The binder covers a surface of β-strands and neighbouring loops, rich in glutamate and aspartate, on a beta-lactamase-inhibitor-like PepSY-like domain-containing protein from Pseudopedobacter sp. Every structure and effect described here comes from computational prediction, not measurement.

Target sequence: MKKLILGGLIAIGTMISSSSFAQSIPAMVKASLTKTYPTVKNVHWDKESPNYEAGFKLDGKEMSILMDSKGSILETETAISNKELPASVFSYLKTKFGAAYKISETAFIVKADGTKIYEAEVKGLDYMFDNSGKFIKAQKD

Starting minibinder, 82 residues: PEFYSFRFHKRKIRRYLRRVARRNGGRVSERDFRQLRRMIERLRDNGFDRESIKELLIDLMEVWKDDPNMQALLRRILRDVQ

Computed backbone of the complex, before any changes:
């Protein structure tokens, strides 16, 4: 499969190769996911060169895990509710947007170095806050 | 069967656009258009409604409002969805 995908079917881009990215994912990466999350099923794999991303649902929450080719976890993202945001996040967003803003999605991110980030999406842009709820940046640039 | 989530695929699309914007001084190729169209087609093929996809594209056009190449790409995709 991997060699056939590289052999031109993927190069056409129009191919029926709705290509099973799971088949091109290194065994160490798949093993790392299974070891870390042994009950998870129906994983969506994507290649984020040079890294690999697994998307799944665990205990009703959407999660994604970014891993290197050796299966080391670089970043874990968990979809959370707005209620789990620190109060200072709402203060910041109210100051920036006024009272009439909508948080479309909220996530909690843990990086390999232990850094924890709250992410709130407003008008298609991710506003990122540290673990205490202090604003870091709006992610586009 | 694979996990299907609008949130997950929306995030992938946003990451992809950031990579396009950084590459080659922000120039957009036909390959970039075809790749984005494929990512949008995956959303439709997995049952996400047209209005949700249009709303995503409109939000992205606001995010990229000051990038003419990205505007052209997103407008082209939006026409294809309509």
């Amino acid at each position: 499969m991997k060699k056939l995908i590289l052999g031109g079917l993927i190069a056409i881009g129009t191919m029926i190769s709705s290509s099973s990215f799971a088949q091109s994912i290194p065994a160490m990466v798949k093993a790392s996911l299974t070891k870390t999350y042994p009950t998870v099923k129906n994983v969506h794999w994507d290649k984020e060169s040079p890294n690999y991303e697994a998307g799944f649902k665990l205990d009703g929450k959407e999660m994604s895990i970014l891993m290197d080719s050796k299966g080391s976890i670089l970043e874990t993202e968990t979809a959370i509710s707005n209620k789990e945001l620190p109060a200072s996040v709402f203060s910041y967003l109210k100051t920036k947007f006024g009272a009439a803003y909508k948080i479309s999605e909220t996530a909690f991110i843990v990086k390999a170095d232990g850094t924890k980030i709250y992410e709130a999406e407003v008008k298609g842009l991710d506003y990122m806050f540290d673990n205490s709820g202090k604003f870091i940046k709006a992610q586009k640039d | 069967p694979e996990f299907y989530s609008f949130r997950f695929h929306k995030r992938k699309i946003r990451r992809y656009l950031r990579r396009v914007a950084r590459r080659n001084g922000g120039r957009v190729s036909e390959r970039d258009f075809r790749q984005l169209r494929r990512m949008i087609e995956r959303l439709r093929d997995n049952g996400f409604d047209r209005e949700s996809i249009k709303e995503l594209l409109i939000d992205l056009m606001e995010v990229w409002k000051d990038d003419p190449n990205m505007q052209a790409l997103l407008r082209r995709i939006l026409r294809d969805v309509q």

Near the binder's N-terminus, Phe3 makes a backbone hydrogen bond with target Asn42 and rests against Gly55, Phe56, Lys57 and Glu62. The binder's first helix then presents Phe8 and a row of arginines and lysines to the strands, while its third helix reaches target Gly124 and Lys140. Each variant is compared with its parent, the best design so far, which is initially the starting design. All edits are to the binder.

Changing glutamate 2 to methionine leaves computed binding about the same. Glu2 hydrogen-bonds to target His44 from the N-terminal loop, whereas methionine finds no lasting partner. That bond appears dispensable, but with nothing gained, the edit is not kept.

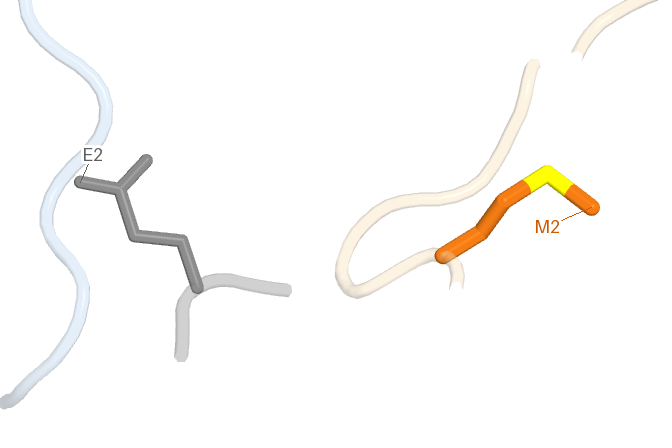
Glutamate 2 to methionine, with the old side chain gray and the new one orange; target residues, blue in close-ups, are too distant to appear here. In every panel, a dashed line is a polar contact in that particular model; the text counts only contacts that most of the models share.

A variant combining phenylalanine 8 to tryptophan with lysine 12 to glutamine ranks level with the parent. Tryptophan adds a hydrogen bond to target His44 but leaves Glu53, glutamine gives up the salt bridges to target Asp46 and Glu53, and the binder shifts. These first-helix edits may offset each other or may each matter little. Neither is kept.

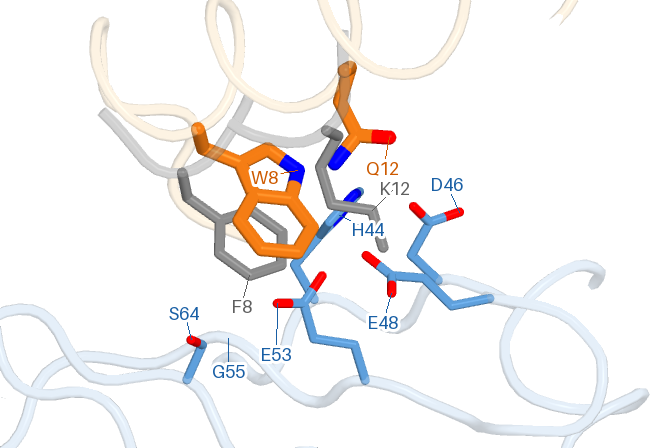
Phenylalanine 8 to tryptophan and lysine 12 to glutamine, with target His44, Asp46, Glu53 and Gly55.

Together, serine 5 to glycine and phenylalanine 8 to glutamine are predicted to destabilize the complex. Glycine loses the loop's hydrogen bond to target Glu62, glutamine retains only Gly55 among the ring's target partners, and the binder moves. Either loss could be responsible, and the pair is dropped.

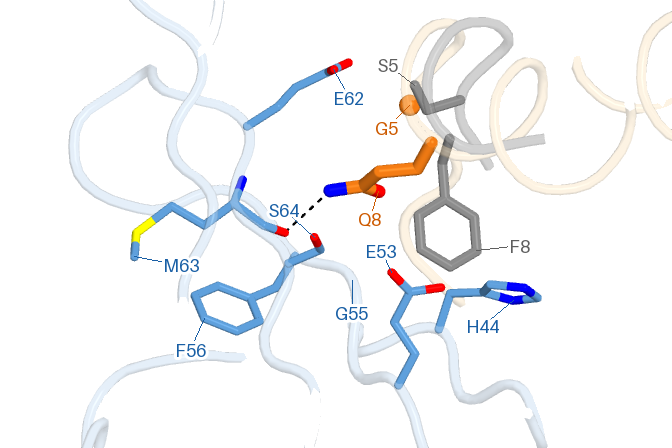
Serine 5 to glycine and phenylalanine 8 to glutamine, near target His44, Glu53, Gly55 and Glu62.

With lysine 10 to alanine, computed binding holds steady. The salt bridges to target Glu105 and Glu121 disappear, but the binder repositions and its Arg19 pairs with target Glu75, which may compensate. The parent stays.

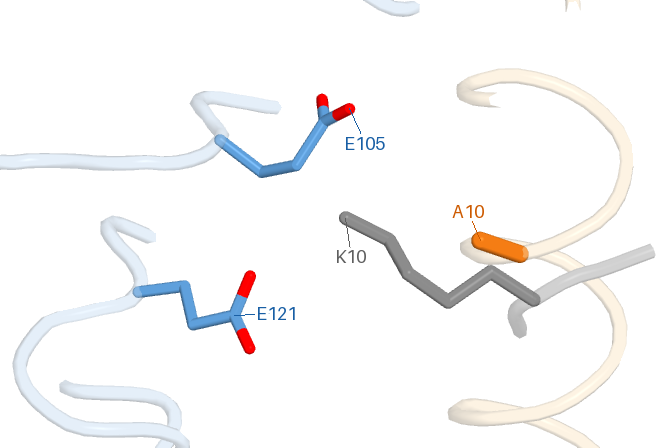
Lysine 10 to alanine, beside target Glu105 and Glu121.

Editing arginine 22 to glutamate and valine 63 to glutamate makes little difference to the ranking. Position 22 has no persistent target contact either way. In the third helix, Glu63 trades valine's contacts with target Gly124 and Lys140 for Leu125 and Gln139, hydrogen-bonding to the latter. The exchange looks roughly even and is not adopted.

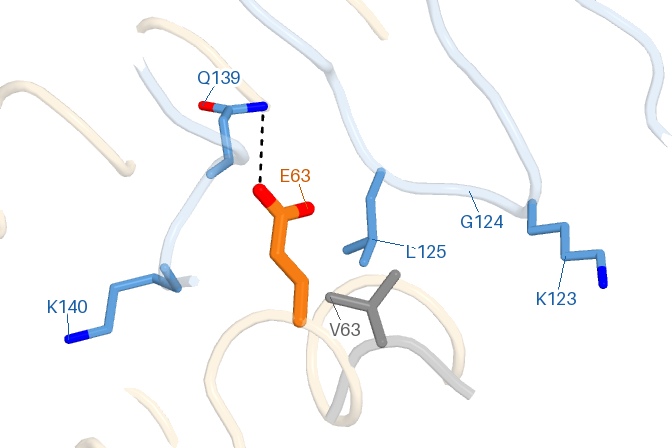
Valine 63 to glutamate, among target Gly124, Leu125, Gln139 and Lys140.

Phenylalanine 8 to methionine, paired with aspartate 59 to phenylalanine, is predicted to leave the complex about as stable. As the binder shifts, methionine stays against target His44 but loses Glu53 and Gly55, and Phe59 only grazes target Glu121 and Gly124. Neither edit goes forward.

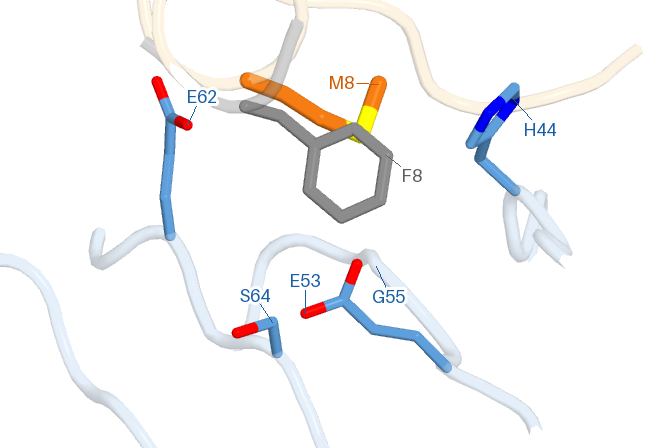
Phenylalanine 8 to methionine, with target His44, Glu53 and Gly55.

On its own, phenylalanine 8 to isoleucine ranks alongside the parent. The branched side chain still lies against target His44 and Gly55 in an adjusted pose, suggesting that a nonpolar group can serve here without being aromatic. Phe8 remains.

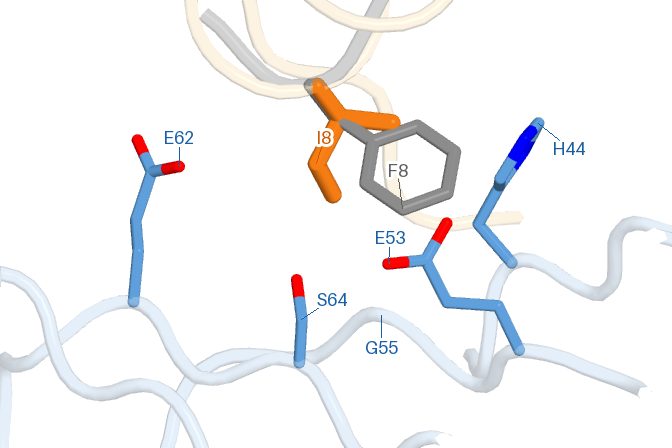
Phenylalanine 8 to isoleucine, near target His44, Glu53 and Gly55.

Computed binding goes down with serine 5 to lysine. Serine hydrogen-bonds to target Glu62, while lysine hardly reaches it despite the complementary charge, and the binder is displaced. A short hydroxyl group probably fits this spot better than a long, flexible cation, so Ser5 stays.

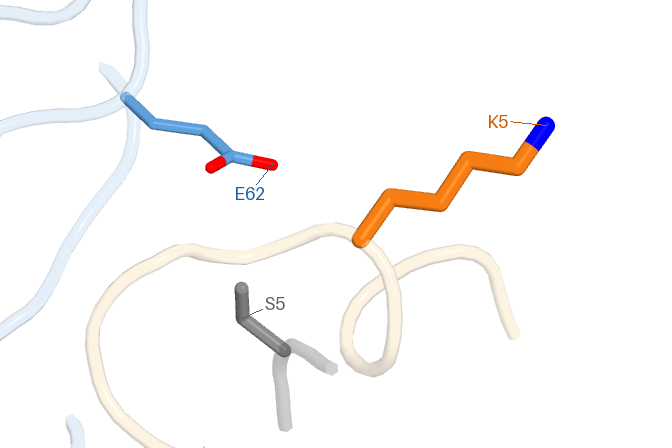
Serine 5 to lysine, beside target Glu62.

Changing glutamate 2 to leucine has no appreciable effect on computed binding. The hydrogen bond to target His44 is lost again, while nearby binder Tyr4 settles against target Lys57. Like methionine, leucine is tolerated but not kept.

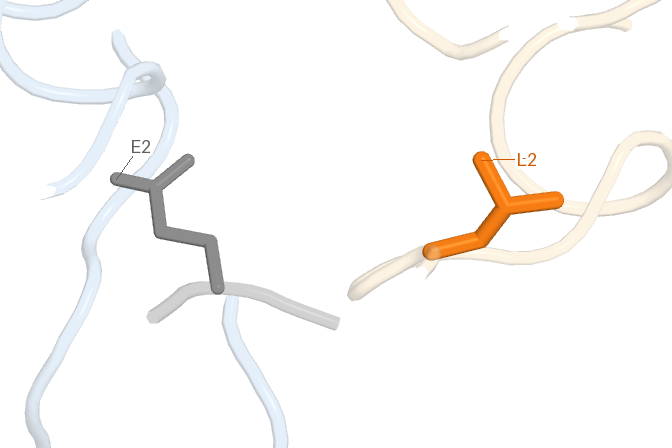
Glutamate 2 to leucine, with no target residue near enough to show.

Arginine 14 to lysine is predicted to stabilize the complex. This first-helix lysine preserves the salt bridges to target Glu121 and Asp126 and adds a hydrogen bond to the backbone of Gly124. Binder Lys10 and Asp59 also come to rest against target Glu105 and Lys123, respectively. The smaller charged group may allow a closer fit. This variant becomes the parent.

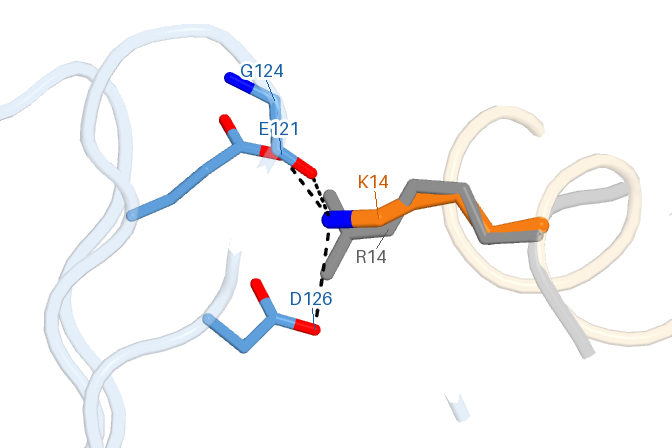
Arginine 14 to lysine, with target Glu121, Gly124 and Asp126.

Against the new parent, tryptophan 64 to phenylalanine ranks worse. Trp64, in the loop after the third helix, leans on target Lys140, which phenylalanine merely brushes. The broader indole ring likely covers the lysine better, and it is retained.

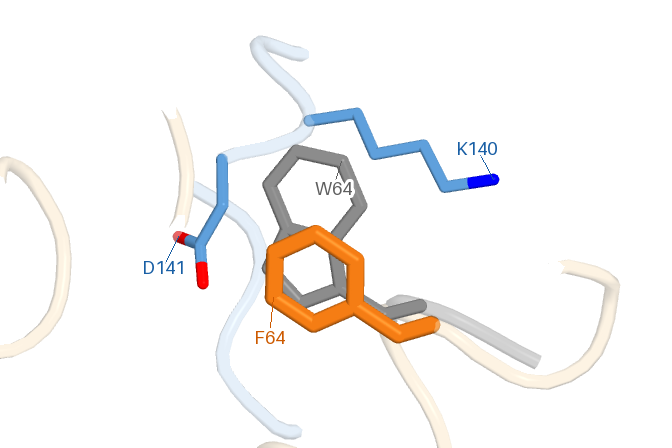
Tryptophan 64 to phenylalanine, near target Lys140 and Asp141.

With lysine 10 to glutamine, computed binding goes down sharply. The salt bridges to target Glu105 and Glu121 vanish, and the binder moves so that Phe3 loses its backbone bond to target Asn42 and its seat on Gly55 and Phe56. Lost charge cannot be the whole explanation, since alanine is tolerated in the starting design. The disturbed loop, or a greater reliance on Lys10 once Lys14 is present, may account for the difference. The edit is dropped.

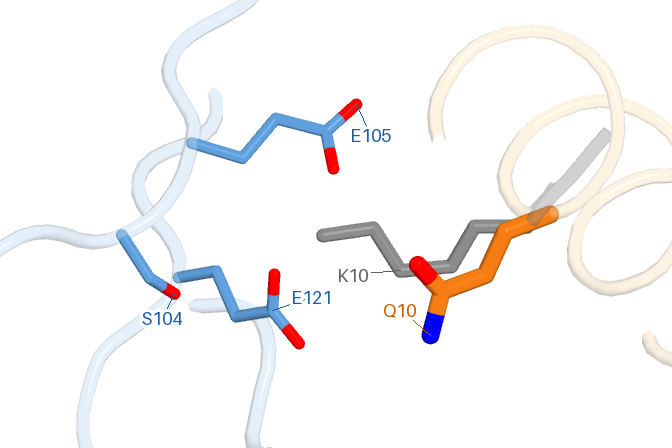
Lysine 10 to glutamine, with target Ser104, Glu105 and Glu121.

Changing arginine 11 to lysine sends computed binding up. Arginine forms salt bridges with target Glu53 and Glu77 and a hydrogen bond with Ser64, whereas lysine holds only Glu77. Binder His9 gains contact with target His44, but the contacts do not clearly explain the improvement. The parent now carries Lys11 and Lys14.

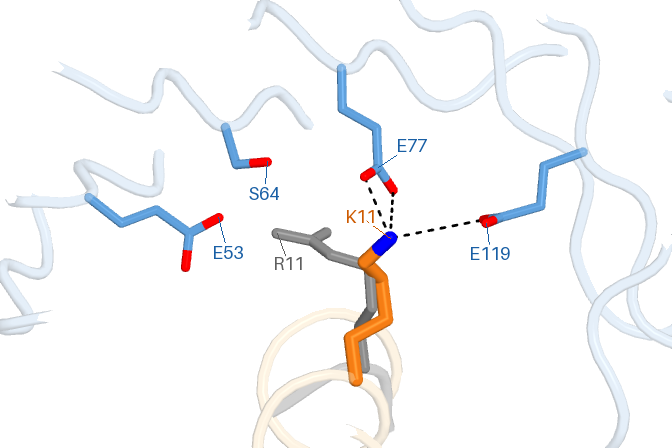
Arginine 11 to lysine, among target Glu53, Ser64, Glu77 and Glu119.

The ranking is essentially unmoved by proline 1 to alanine. Proline skims target Asn42, and alanine hydrogen-bonds to it through the backbone, while binder His9 leaves target His44. A bond at a mobile chain end may be worth little. Pro1 stays.

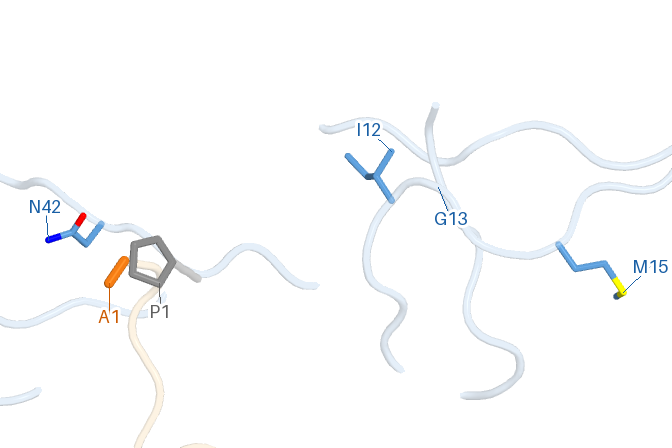
Proline 1 to alanine, near target Ile12, Gly13, Met15 and Asn42.

Phenylalanine 8 to leucine is predicted neither to stabilize nor to destabilize the complex noticeably. In this parent the ring touches target His44, Glu53, Gly55 and Ser64, and leucine keeps only His44. The contacts do not show why this costs so little, though it echoes the isoleucine result. The parent is unchanged.

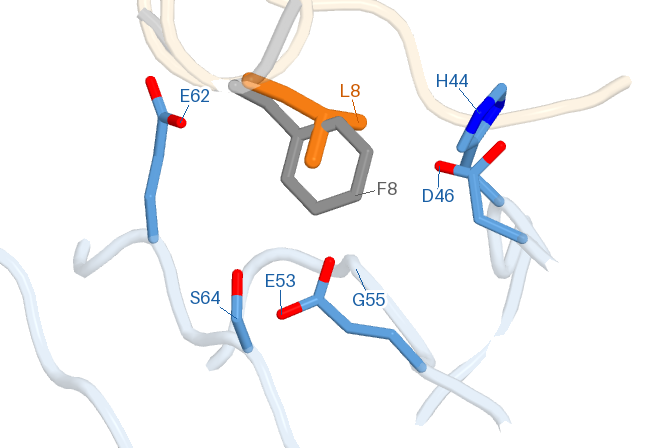
Phenylalanine 8 to leucine, with target His44, Glu53, Gly55 and Ser64.

Computed binding stays level after aspartate 45 to leucine. Neither side chain at this second-helix position engages the target consistently, which probably explains the indifference. The edit is set aside.

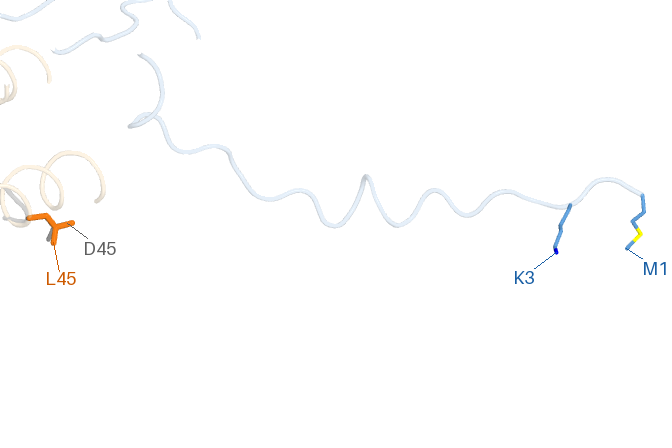
Aspartate 45 to leucine, with target Met1 and Lys3.

A variant with proline 1 to glutamine ranks about the same as the parent. As with alanine, a glancing contact with target Asn42 becomes a backbone hydrogen bond without evident benefit, and the edit is not kept.

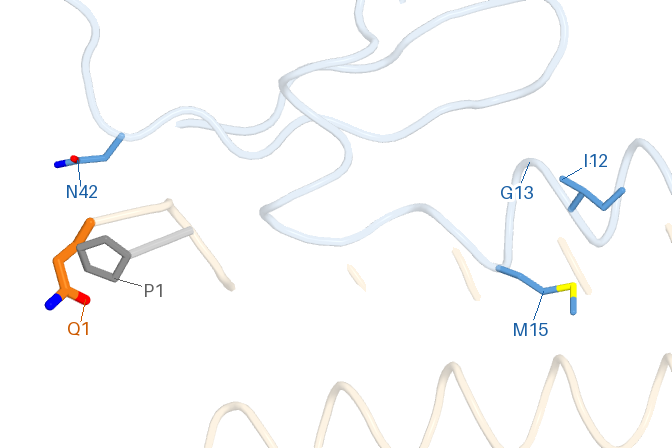
Proline 1 to glutamine, near target Ile12, Gly13, Met15 and Asn42.

Combining phenylalanine 8 to tryptophan with leucine 60 to tyrosine gives a variant that ranks better. Tryptophan keeps the old ring's partners and extends onto target Asp46 and Ala54. Tyr60 reaches target Gly124 from the third helix, where leucine has no stable contact, although binder Lys14 loses its hydrogen bond to that glycine. Broader aromatic packing is a plausible cause, but neither edit is tested alone. Both are carried forward.

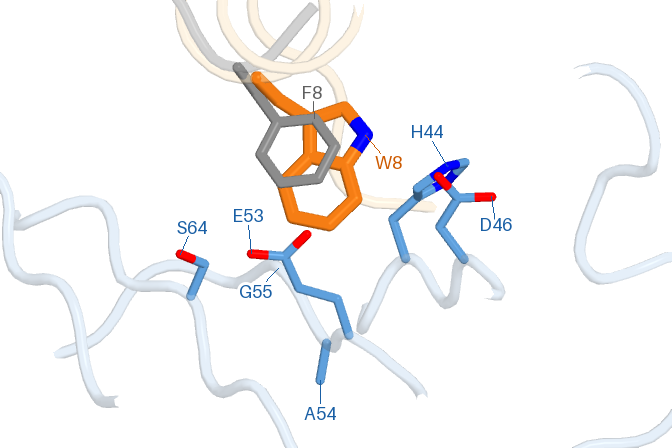
Phenylalanine 8 to tryptophan, with target His44, Asp46, Glu53, Ala54, Gly55 and Ser64.

This last variant is the best overall, differing from the start by Trp8, Lys11, Lys14 and Tyr60. It ranks far better than the starting design, and its interface is predicted with confidence. In this model, binder Lys11 reaches target Glu53 and Ser64 as well as Glu77.

Final sequence: PEFYSFRWHKKKIKRYLRRVARRNGGRVSERDFRQLRRMIERLRDNGFDRESIKELLIDYMEVWKDDPNMQALLRRILRDVQ

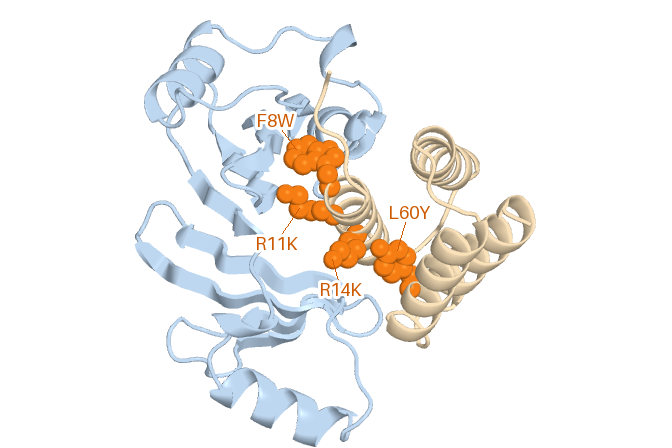
The final complex, with the target pale blue, the binder pale orange and the side chains that differ from the start as orange spheres.

For this target, the predictions favor a positively charged helix laid over the acidic strands. Binder Arg7, Lys10, Lys11 and Lys14 engage the carboxylates around target Glu77, Glu105, Glu121 and Asp126, while binder Lys12, Arg15 and Arg19 cover the patch of target Asp46, Glu48 and Glu53. Shape appears to matter along with charge, since lysine ranks above arginine at positions 11 and 14. Binder position 8 accepts several sizeable nonpolar side chains against target His44, and tryptophan there, together with tyrosine at 60, gives the best-ranked design.

Around that helix, the favored binder keeps Phe3 anchored at target Asn42, Gly55 and Phe56, a small hydrogen-bonding serine at 5 for target Glu62, and a broad tryptophan ring at 64 for target Lys140. The predictions argue against lysine at 5, glycine at 5 combined with glutamine at 8, phenylalanine at 64 and, most strongly, glutamine at 10 in a binder carrying Lys14. The edits tried at binder positions 1, 2 and 45 offer no predicted gain.